# Minibinder variants against a YdhG-like protein

The target is a YdhG-like domain-containing protein from unclassified Chloroflexota; the sequence shown may be one domain of it.

Target sequence: MDPIPPEALLAEYPGPMRDIGEWLRGVVRRAIPTAIERVRPGWRLIGYDLPVGRRRTVYFAMIWAEPAHVHLGFEQGVLMDDPGGLLEGRGITKQVRWVNLAPNAMVEEDDLAGLLHEAARVASMSRSERVALAMSREDLGTG

Starting minibinder, 91 residues: GRSGAQILQLFRINLHPFARETPDLAEFTAEEIVKKVVENYFDPGVVKSPEVIEAAKKLANAVLDELAGGQKDPDKPILPDSLEELIRAFE

This is the structural model for those sequences.
Amino acid sequence: MDPIPPEALLAEYPGPMRDIGEWLRGVVRRAIPTAIERVRPGWRLIGYDLPVGRRRTVYFAMIWAEPAHVHLGFEQGVLMDDPGGLLEGRGITKQVRWVNLAPNAMVEEDDLAGLLHEAARVASMSRSERVALAMSREDLGTG
Amino acid sequence: GRSGAQILQLFRINLHPFARETPDLAEFTAEEIVKKVVENYFDPGVVKSPEVIEAAKKLANAVLDELAGGQKDPDKPILPDSLEELIRAFE
Repeated sequence: MDPIPPEALLAEYPGPMRDIGEWLRGVVRRAIPTAIERVRPGWRLIGYDLPVGRRRTVYFAMIWAEPAHVHLGFEQGVLMDDPGGLLEGRGITKQVRWVNLAPNAMVEEDDLAGLLHEAARVASMSRSERVALAMSREDLGTG
Repeated sequence: GRSGAQILQLFRINLHPFARETPDLAEFTAEEIVKKVVENYFDPGVVKSPEVIEAAKKLANAVLDELAGGQKDPDKPILPDSLEELIRAFE
């Protein structure tokens, strides 16, 4: 399915960013062992799909590297609980959120695993469940 | 407060799910792609710099050129290395 391995994509970046990217791959694998790792080379992303049924997967997380940072991103991040305040993107993007990592970042693996579990929970929701989660106020006219 | 380079990076990140969810992407112009990605994936007012918009159009054109060139794998568009040069130009 993916002709380019994740290691080859990460090797295009400076050593410290490559190392963070490889570490994040391990964090995802340990936190969500069923996640399916796919590289889309033209997008410079390591993508993660969650099996949610027979032959059904949902794209829920991604890793992307840049010359000075590496990010762990979540397509439905706006819906995720973030008790540690690690997610960025509020006020910028409507749905995507990410953790920003650099060599001096002090982010614990357990905090990232919590976000990954939360991302999987949100990705497994039905559309109606996600809509209900996004809306917190009482429905008008349906009672 | 976000730098132009930061916004362009986020445009690329959101262009991927837009492309995945848009089976008729090849029928769009680069300008339409930029408009749709900004409308669907960014909060209002975030993408406003003409320089960032022009850089985003170059990225969208690169995707369209790849599609028009008869890509061997439509799930694997090749984005140009020049994106990083564009990002550096805003720093």

The target's site comprises a helical turn bearing W43, strands carrying aromatic residues and the basic R38, R40 and R44, and loops around E75 and G91–V96. All structures and binding outcomes here are predictions from modeled complexes, not measurements. Each variant edits the best binder so far, called the parent sequence, and is compared with it.

## 1. P17→Q

When P17→Q is modeled, the complex is stabilized. In binder helix 1, glutamine keeps proline's contact with target E75 and adds a hydrogen bond to target Q95. Elsewhere, binder D75 gains salt bridges to target R38 and R40, and the binder P74 backbone bonds to target W43. Proline lacks a backbone amide hydrogen, so replacing it may also ease helix formation. The edit is carried forward.

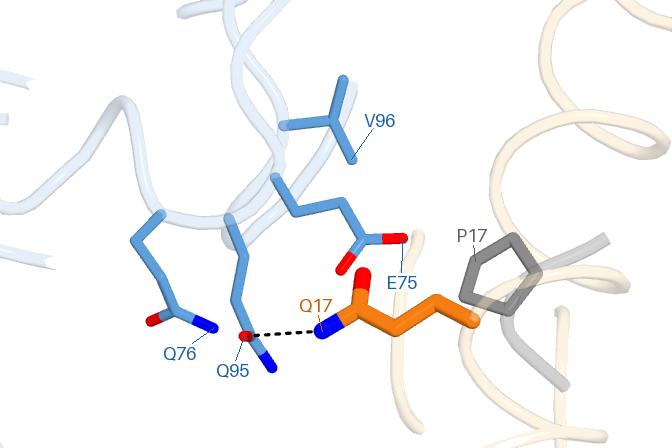
P17→Q is shown with the old side chain in gray, the new one in orange, and target E75, Q76, Q95 and V96 in blue. Throughout, dashed lines are the polar contacts of just the one model drawn; the text counts only contacts that most of the models share.

## 2. L15→I

According to the structural model, L15→I leaves binding essentially unaffected. Both side chains rest against target W43 from helix 1, and their equal size and similar hydrophobicity probably explain the tie. New peripheral contacts with target M1 and P67 bring no evident benefit, and the parent sequence stays.

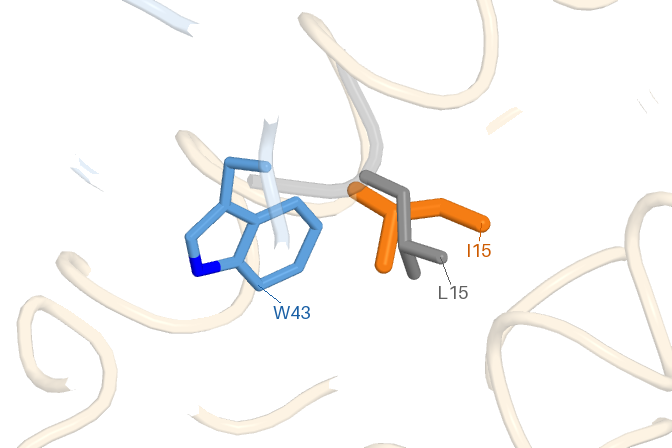
L15→I is shown beside target W43.

## 3. Q9→Y/D43→E

Predicted binding by the Q9→Y/D43→E variant surpasses that of the parent sequence. In helix 1, tyrosine meets target E66 as glutamine does, but offers a broader surface. In the binder loop, glutamate loses aspartate's side-chain hydrogen bonds to target G91 and I92 while keeping the packing and backbone pairing. Binder R12 also settles against target R44. This variant cannot separate the edits, and both are carried forward.

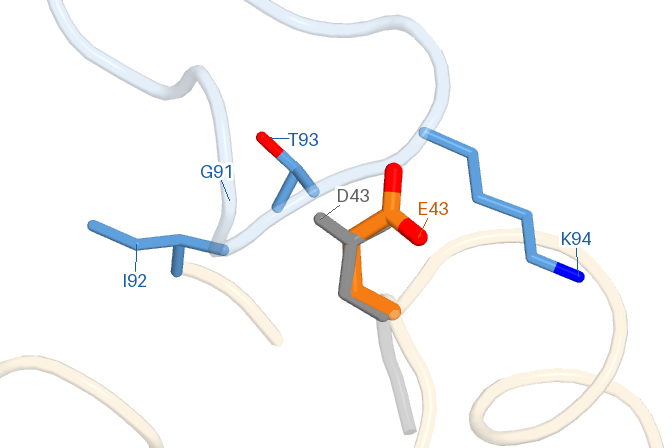
D43→E is shown along target residues G91–K94.

## 4. R20→E/E43→K

When R20→E/E43→K is modeled, the complex is destabilized. Position 20 in helix 1 trades its contact with target Y59 and salt bridge to target E75 for a bridge to target R40. Binder K43 preserves the loop contacts but brings positive charge near target K94. Either charge reversal could be responsible, as could accompanying contact losses at binder R12, I13 and P74. Neither edit is kept.

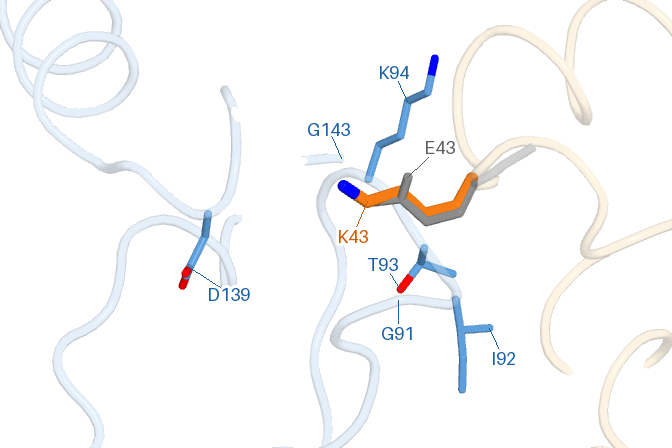
E43→K is shown with target G91–K94, D139 and G143.

## 5. R12→M/I78→V

The structural model indicates that R12→M/I78→V decreases binding. In helix 1, methionine still touches target W43 but lacks arginine's hydrogen bond to that residue's backbone and its packing against target R44. The smaller valine, in a binder loop, contacts target M1 instead of P41. The missing hydrogen bond is a plausible cause, though the pair does not isolate it. Both edits are dropped.

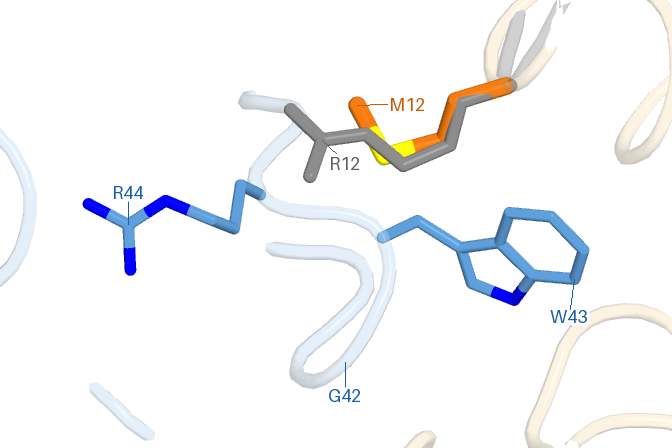
R12→M is shown beside target G42, W43 and R44.

## 6. L15→W/H16→V

Predicted binding by the L15→W/H16→V variant falls far behind that of the parent sequence. Both helix 1 positions still touch target W43, and valine retains target Y59, but histidine's contact with target L45 disappears. Bulky tryptophan may crowd this aromatic patch, while short, β-branched valine may underfill it and suit the helix poorly. The variant is discarded.

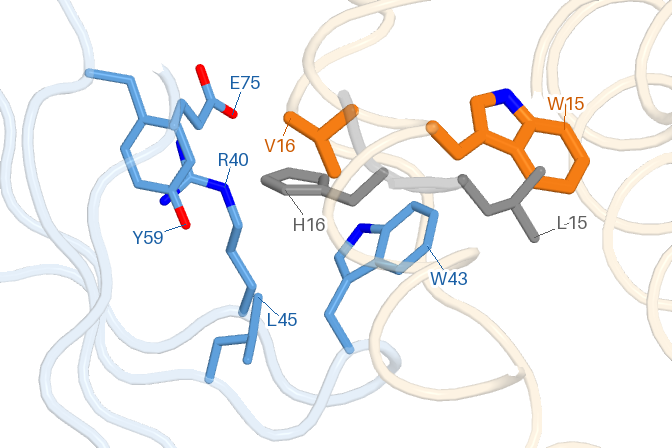
L15→W/H16→V is shown with target R40, W43, L45, Y59 and E75.

## 7. E51→A/R88→E

Modeling E51→A/R88→E gives a less stable complex. Position 51 in helix 3 has no persistent target contact before or after. In helix 4, glutamate gives up arginine's contact with target P67, and binder I78 separately loses target P41. Removing a positive charge near target R44 might be expected to help, so the contacts do not clearly explain the decline. The parent sequence stands.

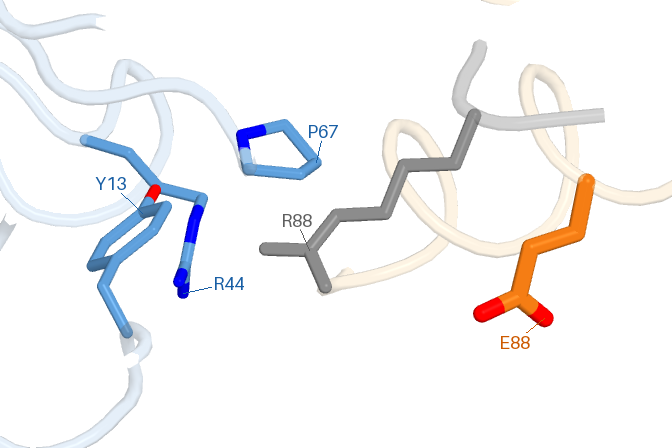
R88→E is shown with target Y13, R44 and P67.

## 8. R2→P/P77→M

According to the structural model, R2→P/P77→M increases binding. Near the binder's N terminus, proline stays against target I92 but forfeits arginine's salt bridge to target E88. Loop position 77 keeps its backbone hydrogen bond to target G42, and binder L10 gains contact with target T93. The direct contacts offer little explanation; altered loop flexibility is one possibility. Both edits are carried forward.

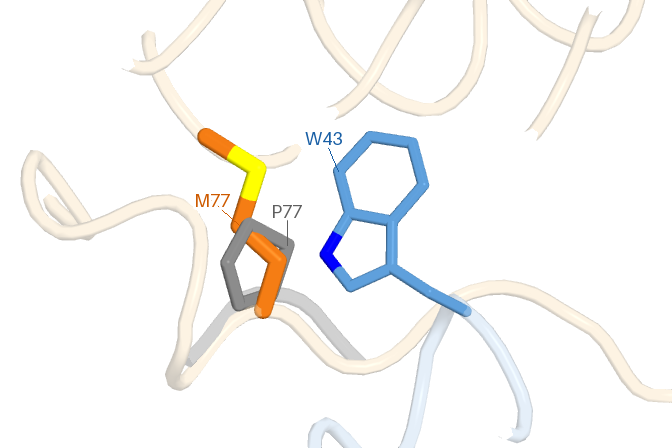
P77→M is shown beside target W43.

## 9. P2→I/Y41→F

Predicted binding by the P2→I/Y41→F variant resembles that of the parent sequence. Isoleucine, like proline, lies against target I92. In helix 2, phenylalanine preserves the backbone pairing with target K94 and adds contact with target Q95, suggesting that the tyrosine hydroxyl is dispensable. Neither edit is adopted.

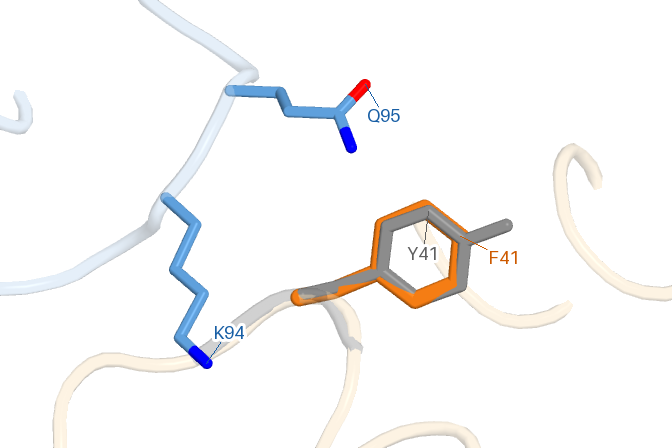
Y41→F is shown with target K94 and Q95.

## 10. Q17→R/L79→F

When Q17→R/L79→F is modeled, the complex is about equally stable. Binder Q17 contacts only target E75 in the current parent sequence; arginine adds hydrogen bonds to that residue's backbone and to target Q95. At loop position 79, phenylalanine covers target G42 and W43 as leucine does. The new bonds may merely replace bonds to water. The edits are not kept.

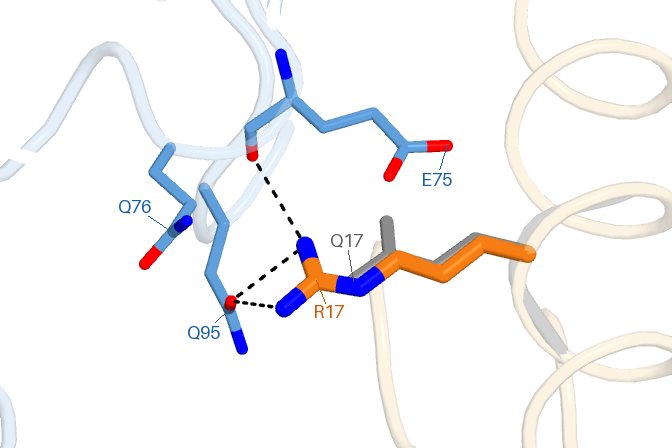
Q17→R is shown with target E75, Q76 and Q95.

## 11. F42→Y/R88→A

In the structural model, F42→Y/R88→A leaves binding much the same. Either ring at loop position 42 rests on target T93. Alanine in helix 4 removes both the contact with target P67 and the like charge near target R44. Loss of this arginine alone therefore seems unlikely to explain variant 7. The parent sequence is retained.

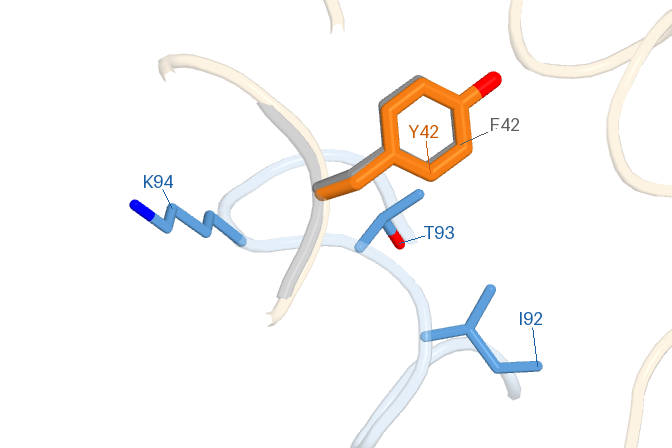
F42→Y is shown with target I92, T93 and K94.

## 12. M77→L

Computed binding by the M77→L variant is close to that of the parent sequence. Leucine maintains the loop's backbone hydrogen bond to target G42 and adds contact with target W43. Extra nonpolar contact here appears to contribute little, and methionine stays.

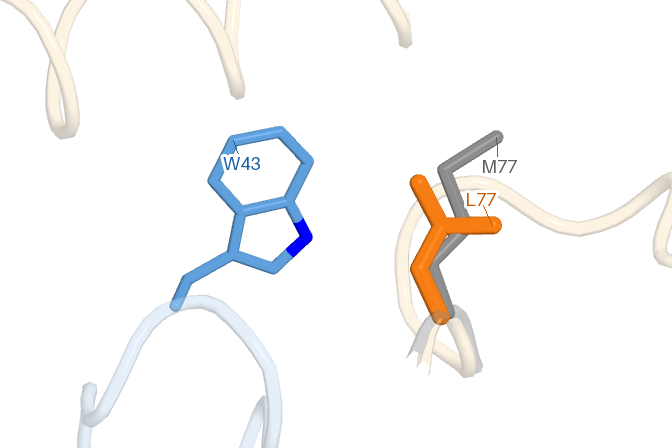
M77→L is shown next to target W43.

## 13. E39→M/R88→V

Modeling E39→M/R88→V leaves the complex largely unaffected. Position 39 in helix 2 bonds to target K94 through its backbone, which methionine also supplies. Valine in helix 4 keeps contact with target P67 without a like charge near target R44. Binder R20 loses its salt bridge to target E75 at no apparent net cost. Neither edit is carried forward.

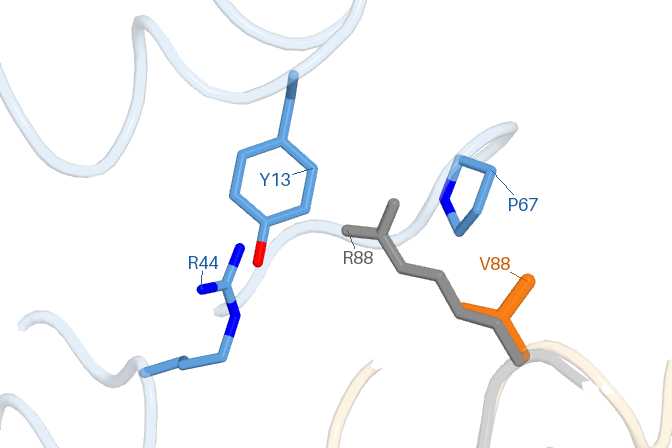
R88→V is shown with target Y13, R44 and P67.

## 14. I78→V

According to the structural model, I78→V has little effect on binding. The shorter loop side chain loses target P41 but still reaches target M1. This tolerance points to R12→M as the likelier cause of the decline in variant 5, although the parent sequence has since changed. Isoleucine is retained.

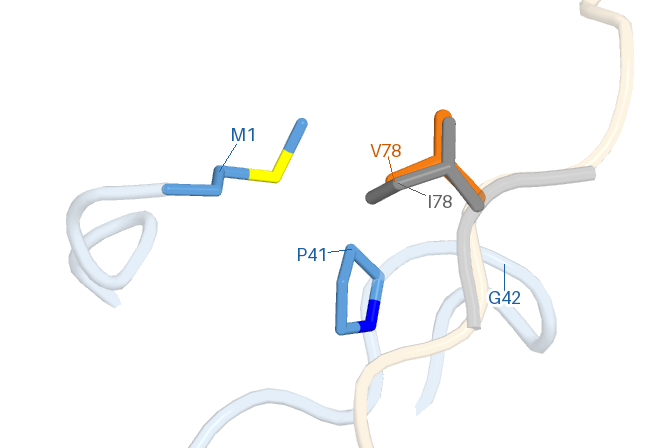
I78→V is shown with target M1, P41 and G42.

## 15. E43→D

Predicted binding by the E43→D variant roughly matches that of the parent sequence. Aspartate restores side-chain hydrogen bonds to the backbone of target G91 and I92, while packing and backbone pairing persist. By inference, Q9→Y is the likelier source of the gain in variant 3, though it is not tested alone. Glutamate stays.

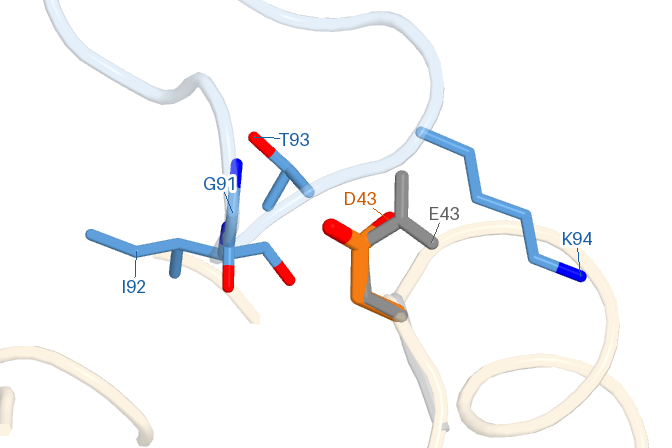
E43→D is shown along target G91–K94.

## 16. Y9→R/M77→F

When Y9→R/M77→F is modeled, the stability of the complex hardly changes. Arginine in helix 1 lies against target E66 as tyrosine does, without forming a salt bridge. Phenylalanine keeps the loop's backbone bond to target G42 and adds contact with target W43. Binder R20 again loses its bridge to target E75. The edits are set aside.

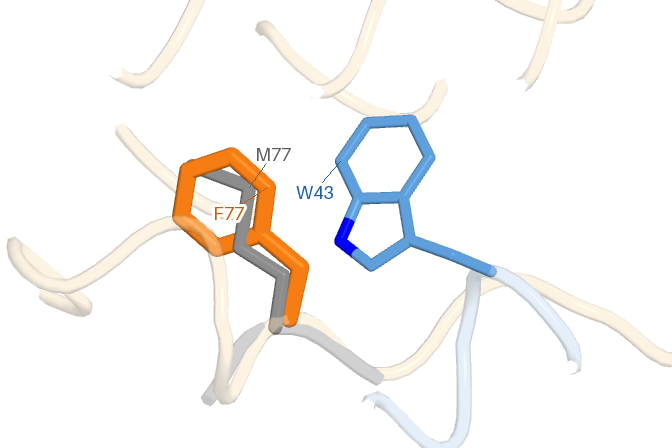
M77→F is shown beside target W43.

## 17. E43→I/M77→S

The structural model shows binding essentially unchanged by E43→I/M77→S. Isoleucine extends the packing on target G91 and I92 to T93 and K94. Both loop positions keep their backbone hydrogen bonds, to target I92 and G42 respectively. Tolerance of such different chemistry suggests that the main chain does most of the work at both. The parent sequence remains.

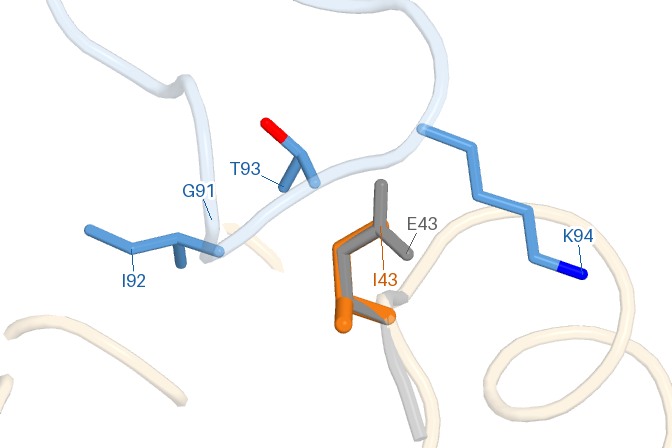
E43→I is shown with target G91–K94.

## 18. Y9→R/L79→F

Predicted binding by the Y9→R/L79→F variant resembles that of the parent sequence. Arginine preserves the helix 1 contact with target E66, and phenylalanine the loop contacts with target G42 and W43. As in variants 10 and 16, another large side chain seems able to cover the same surface. Neither edit is kept.

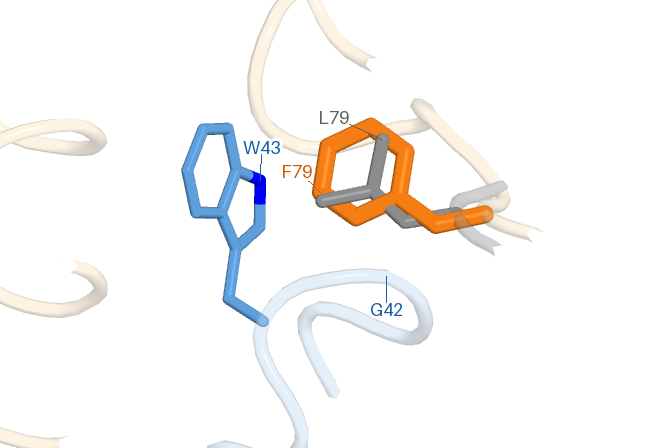
L79→F is shown with target G42 and W43.

## 19. D75→R

When D75→R is modeled, the complex is about as stable as before. This binder loop position loses its salt bridges to target R38 and R40 but still touches R40. The contacts do not explain why charge reversal is tolerated, although solvent-exposed salt bridges often contribute little. The edit is not adopted.

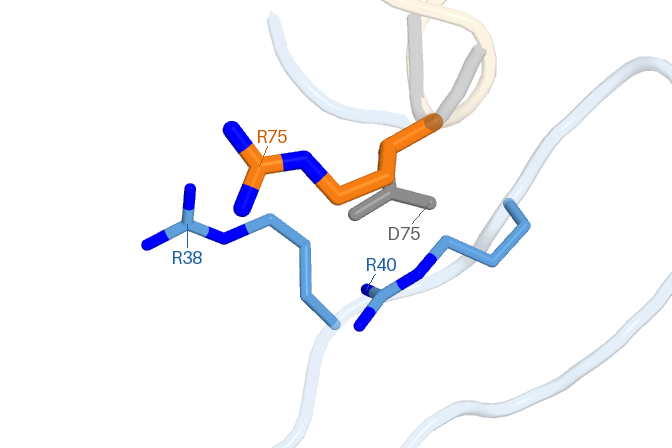
D75→R is shown with target R38 and R40.

## The final design and the target's preferences

The best design overall is variant 8, which carries R2→P/Q9→Y/P17→Q/D43→E/P77→M. Its predicted binding is far better than that of the starting design, and its interface is modeled with confidence.

Final sequence: GPSGAQILYLFRINLHQFARETPDLAEFTAEEIVKKVVENYFEPGVVKSPEVIEAAKKLANAVLDELAGGQKDPDKMILPDSLEELIRAFE

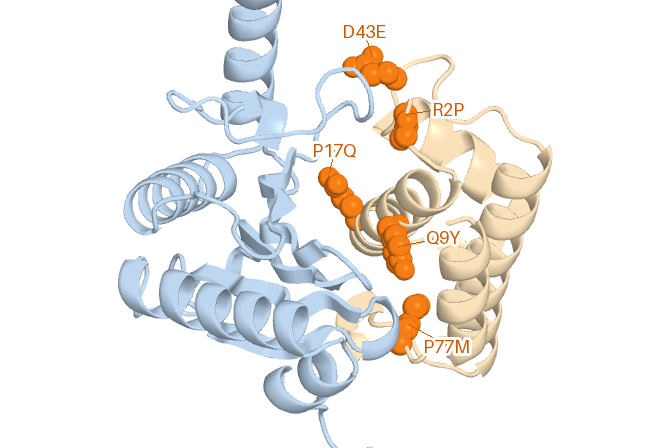
The final complex is shown with the target in pale blue, the binder in pale orange, and side chains that differ from the start as orange spheres.

The predictions favor a binder whose helix 1 fits the target's aromatic surface. Hydrophobic binder L10 and I13 cover target W98, M62 and W64, while binder R12, L15 and H16 gather around target W43. The apparent preferences are a hydrogen-bond donor at position 12, a medium aliphatic side chain at 15, and histidine's reach at 16. Tyrosine or arginine serves at 9, and glutamine or arginine at 17.

Binder positions 39, 41, 43 and 77 hold target K94, I92 and G42 through backbone hydrogen bonds and accept more than one side chain, while position 79 takes leucine or phenylalanine. Extra contacts at these positions bring little predicted gain, and the salt bridges of binder R20 and D75 appear individually dispensable.

The predictions disfavor proline at 17 and the pairs R20→E/E43→K, R12→M/I78→V and E51→A/R88→E. Most of all, they disfavor L15→W/H16→V, which alters the fit around target W43.